Mutations at the interface between a nanobody and PqqD

The target is coenzyme PQQ synthesis protein D (PqqD) from Methanobacterium, or possibly one domain of it: MNKIYDISSLVVADDVVSCNLDDEVAILNTQSGIYYGLDPIGAKIWNSLQKPCSISDLIELILEEYDVEEERFKTDLLDLVNDLKEKGLVKVNVSN

The starting binder is a nanobody: QVQLVESGGGSVQAGGSLRLSCAASGYTSGIAVVGWFRQAPGKEREGVAALFIEAGATYYADSVKGRFTVSLDNAKNTVYLQMNSLKPEDTALYYCAAWLRPGGLGGLAEDEGYWGQGTQVTVSA

The site spreads over the target's strands and loops from V17 to D39, with a helical flank bearing D83, L84 and K87. The nanobody's CDR2 faces V17, S18 and C19, its framework meets the target's T30 and G33, and CDR3 runs along Y35 to D39. Numbering is sequential along each chain and follows no antibody scheme.

All structures and binding outcomes here are computed, and none has been tested by experiment. Each round mutates the incumbent, the best binder so far, and is judged against it.

Round 1 changes F to I at position 52 in CDR2 and G to K at position 106 in CDR3, and computed binding goes down. Originally F52 rests against the target's V17, S18, C19 and A26, while the backbone of G106 hydrogen-bonds to the target's D39. The variant cannot be placed reliably, so its contacts are unknown and neither mutation can be singled out.

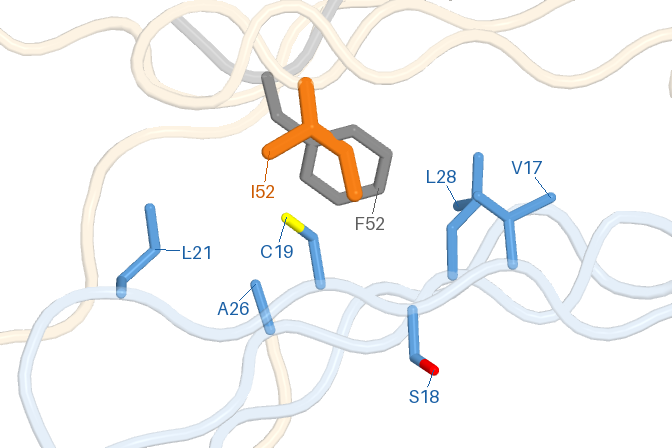
F to I at position 52 with target V17, S18, C19 and A26, showing the old side chain in gray, the new one in orange and target residues in blue. Throughout, dashed lines are the polar contacts of just the one model drawn; a bond that most other predictions lack is treated as absent in the text.

In round 2, A to T at position 55 in CDR2 is predicted to destabilize the complex. Alanine only grazes the target's C19, N20 and L21, whereas threonine settles against C19. The binder's E54 and P102 also gain contacts, so the contacts alone do not explain the decline.

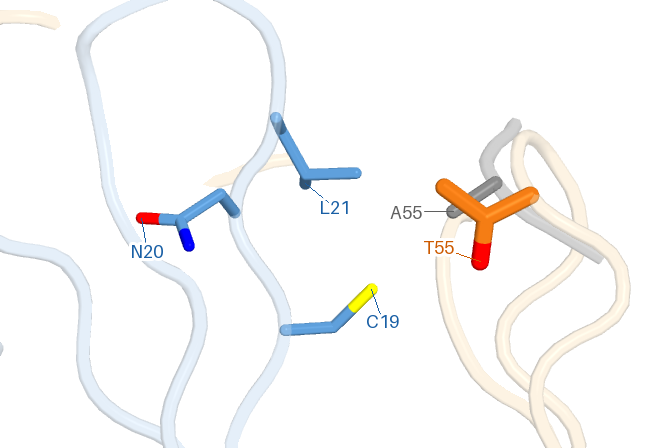
A to T at position 55, with target C19, N20 and L21.

Round 3, A to V at position 109 in CDR3, leaves the modelled interaction essentially unchanged, and the incumbent stays. Both residues form a backbone hydrogen bond with the target's G37, which suggests that the main chain matters most here. A new salt bridge from the binder's R101 to the target's D22 brings no net benefit.

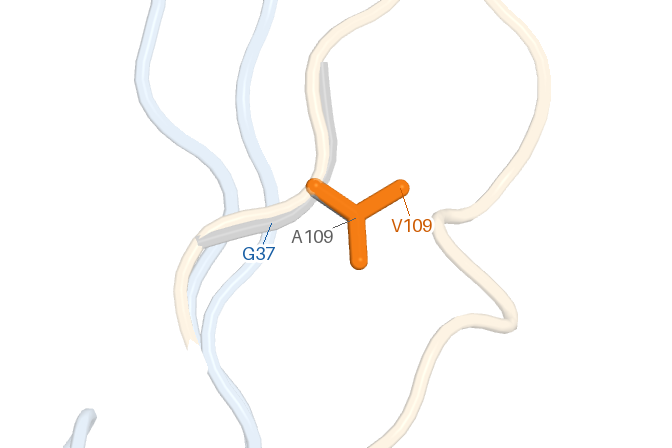
A to V at position 109, with target G37.

Round 4 combines F to Y at position 52 with E to R at position 110 in CDR3, and the modelled interaction gets much weaker. No trustworthy arrangement emerges. Tyrosine may bring a hydroxyl into a largely nonpolar patch, and arginine would turn a salt bridge with the target's K87 into a pairing of like charges. Either could be responsible.

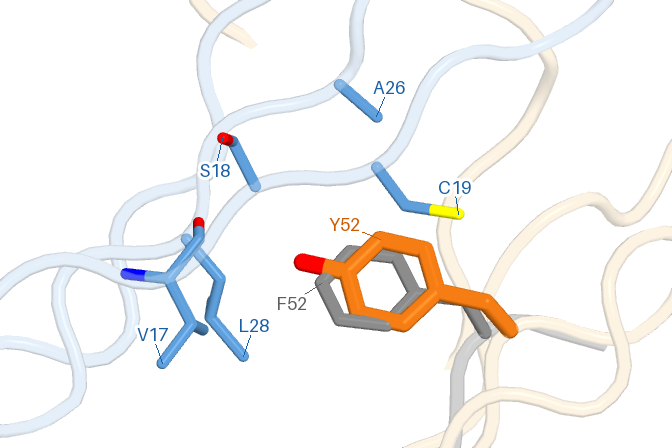
F to Y at position 52, with target V17, S18, C19, A26 and L28.

In round 5, W to Y at position 99 and G to P at position 103, both in CDR3, are predicted to stabilize the complex. Like tryptophan, tyrosine lies against the target's L28, G33 and Y35 and hydrogen-bonds to the G33 backbone. Position 103 has no lasting contact before or after, though proline may stiffen the loop. The binder's F37 now reaches L28 as well. The credit cannot be divided, and both mutations enter the incumbent.

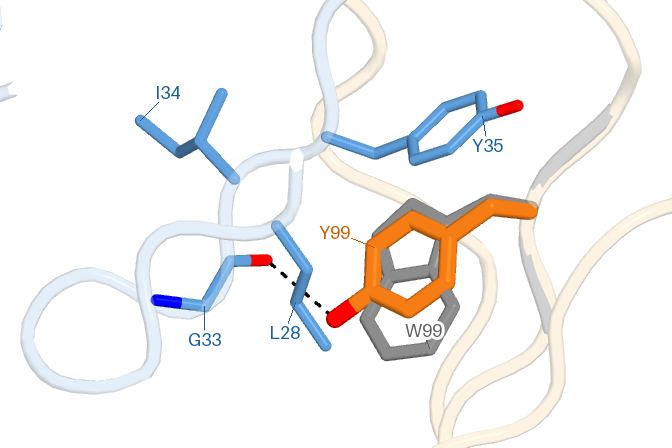
W to Y at position 99, with target L28, G33, I34 and Y35.

Round 6 changes Y to H at position 99 and G to P at position 106, and computed binding goes down. Histidine keeps the hydrogen bond and still meets the target's L28 and Y35, while proline, like glycine, only brushes D39. The contacts change little, so the cause may be the smaller, more polar ring or the constrained backbone.

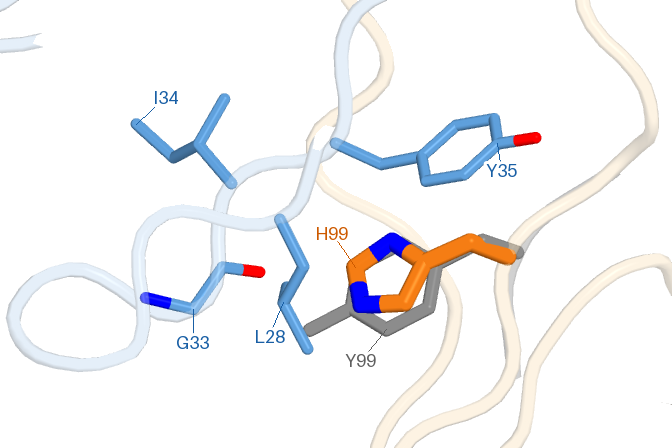
Y to H at position 99, with target L28, G33, I34 and Y35.

With A to M at position 55 and Y to P at position 99, round 7 is predicted to destabilize the complex severely. Its binding geometry is too uncertain to read. Proline can supply neither tyrosine's aromatic surface nor its hydrogen bond, although methionine may also crowd the target near C19.

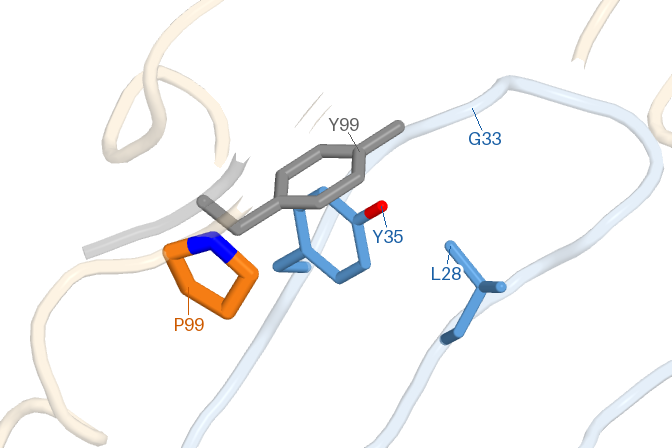
Y to P at position 99, with target L28, G33 and Y35.

Round 8 makes two CDR3 mutations, R to P at position 101 and G to D at position 106, and the modelled interaction gets stronger. Arginine's salt bridges with the target's D22 and E24 give way to slight contact with Y35, and the new aspartate sits near the like-charged D39. These contacts do not account for the gain, which might come from a better-organized loop. Both mutations are carried forward.

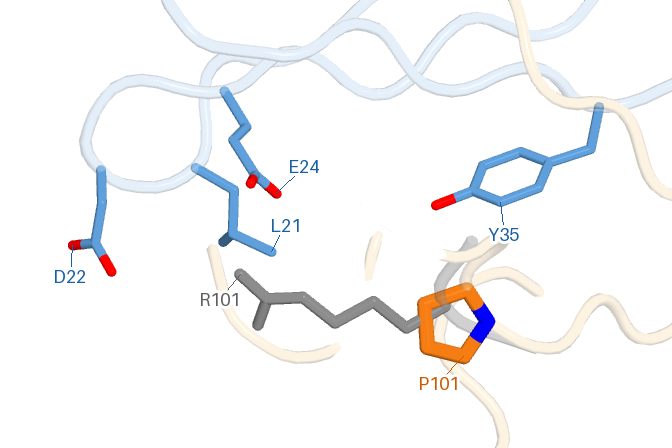
R to P at position 101, with target L21, D22, E24 and Y35.

In round 9, Y to V at position 59 in CDR2 and P to V at position 101 send computed binding sharply down. Tyrosine spans the target's V17 and T30, but the shorter valine reaches only V17. Valine at 101 makes fuller contact with Y35 yet lacks proline's rigidity. Lost coverage and a looser loop are both plausible causes.

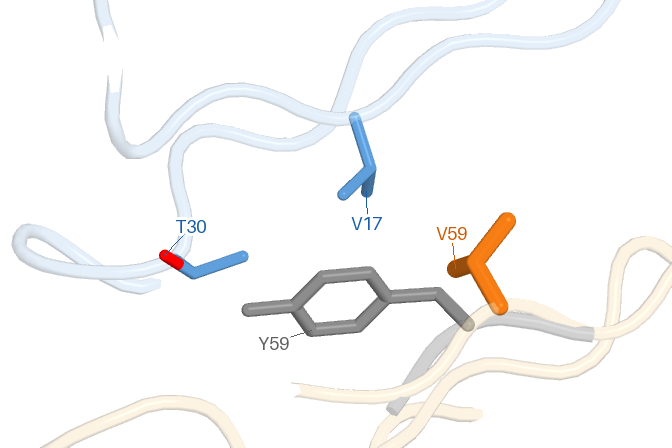
Y to V at position 59, with target V17 and T30.

Round 10, D to G at position 111 in CDR3, is predicted to stabilize the complex, and this variant becomes the incumbent. Aspartate's side chain leaves the target's Y35, but the backbone hydrogen bond to that residue survives. The binder's L105 gains contact with the target's E24, G37 and L38, while E110 loses its salt bridge with K87. Removing the side chain probably lets the loop sit more snugly.

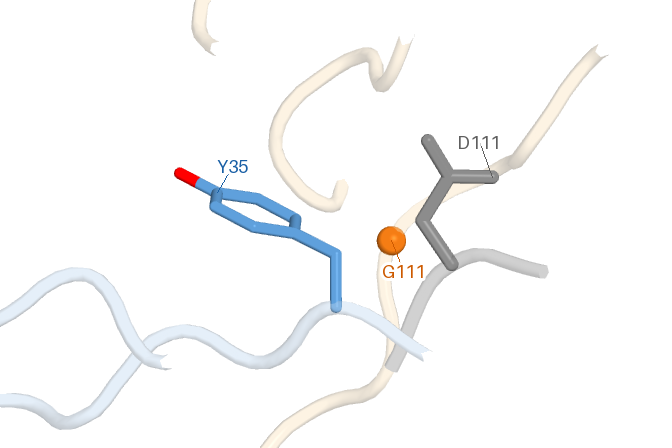
D to G at position 111, with target Y35.

Round 11 changes G to W at position 111, and the modelled interaction gets far weaker. Tryptophan keeps the backbone bond and presses against the target's L21, A26, Y35, Y36 and G37. Elsewhere, however, the binder's F37 loses T30, Y99 loses L28, and R45 loses its hydrogen bond to the target's S32 backbone. The bulky ring appears to win local contacts by displacing others.

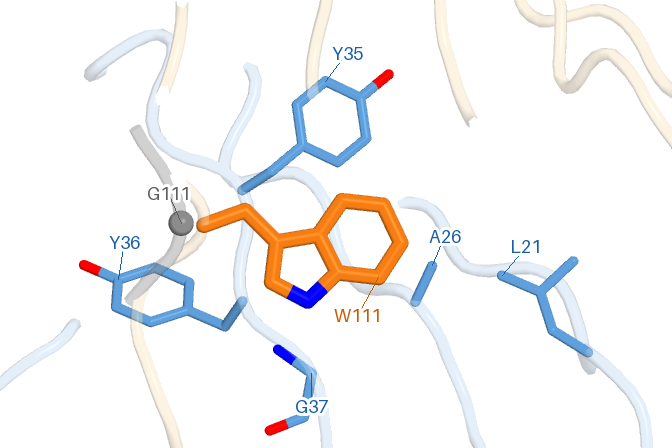
G to W at position 111, with target L21, A26, Y35, Y36 and G37.

In round 12, L to F at position 100 in CDR3 leaves computed binding about level and is not kept. Either side chain merely skims the target's Y35, so the position seems peripheral.

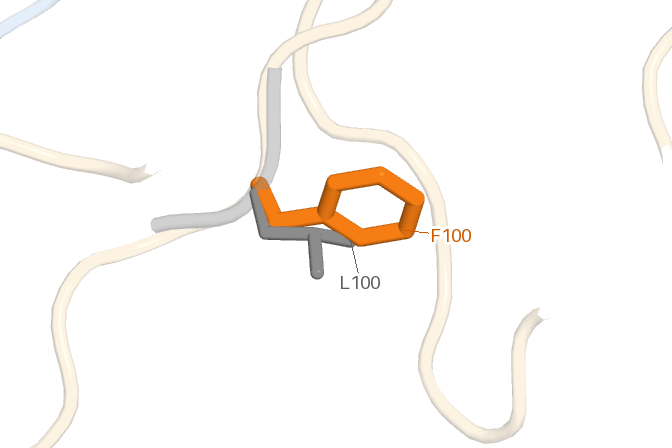
L to F at position 100, with no target residue near enough to be drawn.

Y to N at position 99, in round 13, is predicted to destabilize the complex. Asparagine retains the hydrogen bond to the target's G33 and the contact with Y35, but no longer lies against L28 or G33. The bond from the binder's R45 to the target's S32 also disappears. This lone mutation suggests that a hydrogen bond cannot substitute for a broad ring.

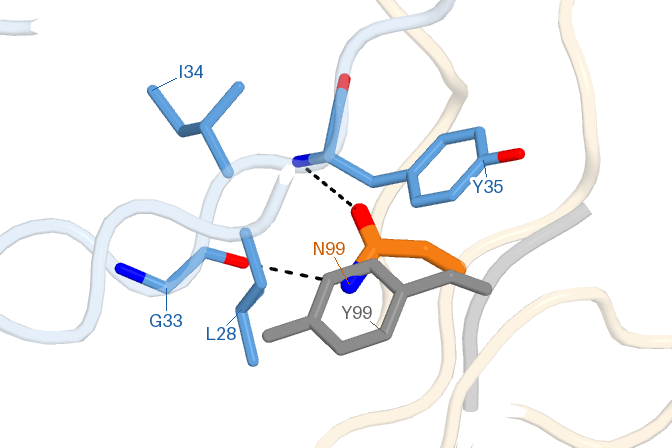
Y to N at position 99, with target L28, G33, I34 and Y35.

Round 14 changes Y to F at position 99 and L to F at position 105 in CDR3, and the modelled interaction holds steady, so the incumbent remains. F99 covers the target's L28, G33 and Y35 without the hydrogen bond, and F105 meets E24, G37, L38 and D39 just as leucine does. Unless the two effects cancel, the ring at 99 matters more than its hydroxyl.

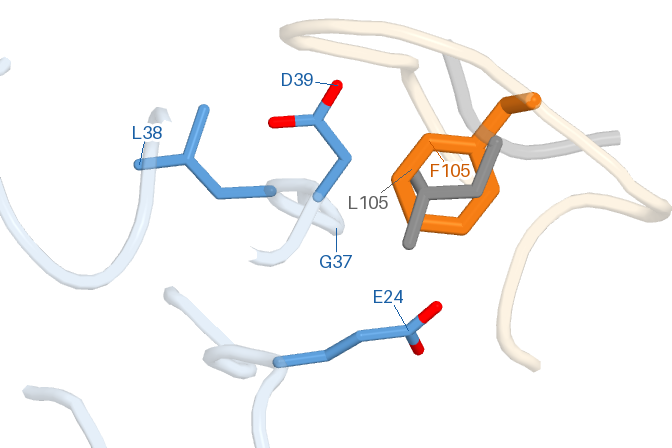
L to F at position 105, with target E24, G37, L38 and D39.

In round 15, A to Y at position 109 and G to Y at position 111 bring computed binding down. Both backbone hydrogen bonds persist, and Y111 leans on the target's Y35 and Y36, but the binder's L105 loses E24, G37 and L38. This reverses the contacts gained with glycine and is consistent with crowding at 111, though Y109 may contribute.

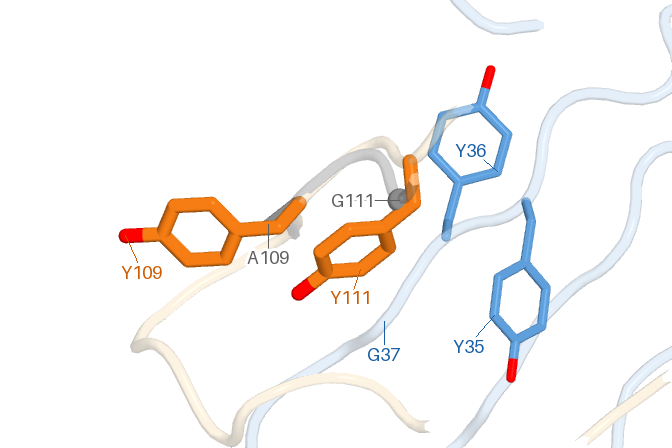
A to Y at position 109 and G to Y at position 111, with target Y35, Y36 and G37.

Round 16 pairs L to E at position 108 in CDR3 with G to S at position 111, and is predicted to destabilize the complex greatly. Leucine nestles among the target's Y36, L38, D83, L84, K87 and L89, whereas glutamate touches only L80. Serine keeps the backbone bond to Y35, but the binder's L105 loses the target's G37 and D39. A charge in this largely hydrophobic pocket is the likely problem, although serine's share is not isolated.

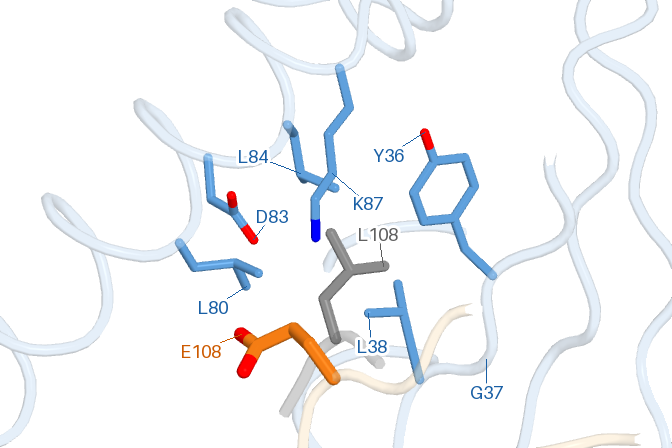
L to E at position 108, with target Y36, L38, L80, D83, L84 and K87.

The best design overall is the incumbent from round 10, which carries Y99, P101, P103, D106 and G111. Its predicted interface is confident, and its computed binding is far stronger than that of the start.

Its sequence is: QVQLVESGGGSVQAGGSLRLSCAASGYTSGIAVVGWFRQAPGKEREGVAALFIEAGATYYADSVKGRFTVSLDNAKNTVYLQMNSLKPEDTALYYCAAYLPPPGLDGLAEGEGYWGQGTQVTVSA

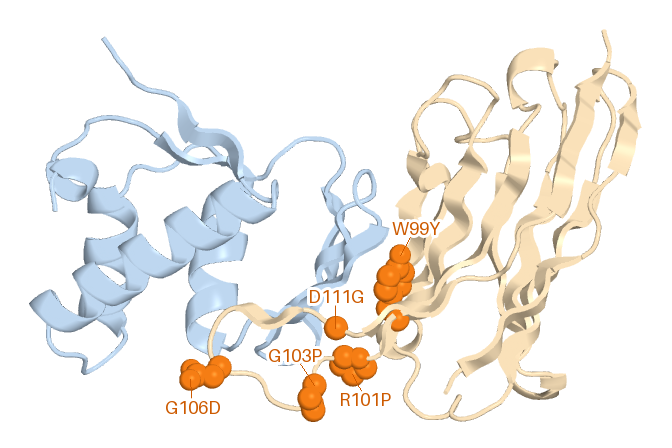
The whole final complex, with the target in pale blue, the binder in pale orange and side chains that differ from the start as orange spheres.

Against PqqD, the predictions favor a CDR3 whose backbone at 107, 109 and 111 pairs with the target's D39, G37 and Y35. Nonpolar side chains surround this pairing: leucine at 108 in the pocket between strand and helix, leucine or phenylalanine at 105, and a tyrosine or phenylalanine ring at 99 over the target's L28, G33 and Y35. Glycine is preferred at 111. The prolines at 101 and 103 and the aspartate at 106 are worth retaining, though none is tested alone. Outside CDR3, the favored design keeps F52 and Y59 beside the target's V17, and framework F37, R45 and G47 against the stretch from L28 to G33, although the CDR2 aromatics are changed only alongside other mutations and these framework residues not at all.

The predictions argue against bulk at 111, a small polar residue at 99, threonine at 55 and, less certainly, a charge at 108. Salt bridges to the target's D22, E24 and K87 appear dispensable, and added contacts are no assurance of stronger modelled binding, especially when they displace existing ones.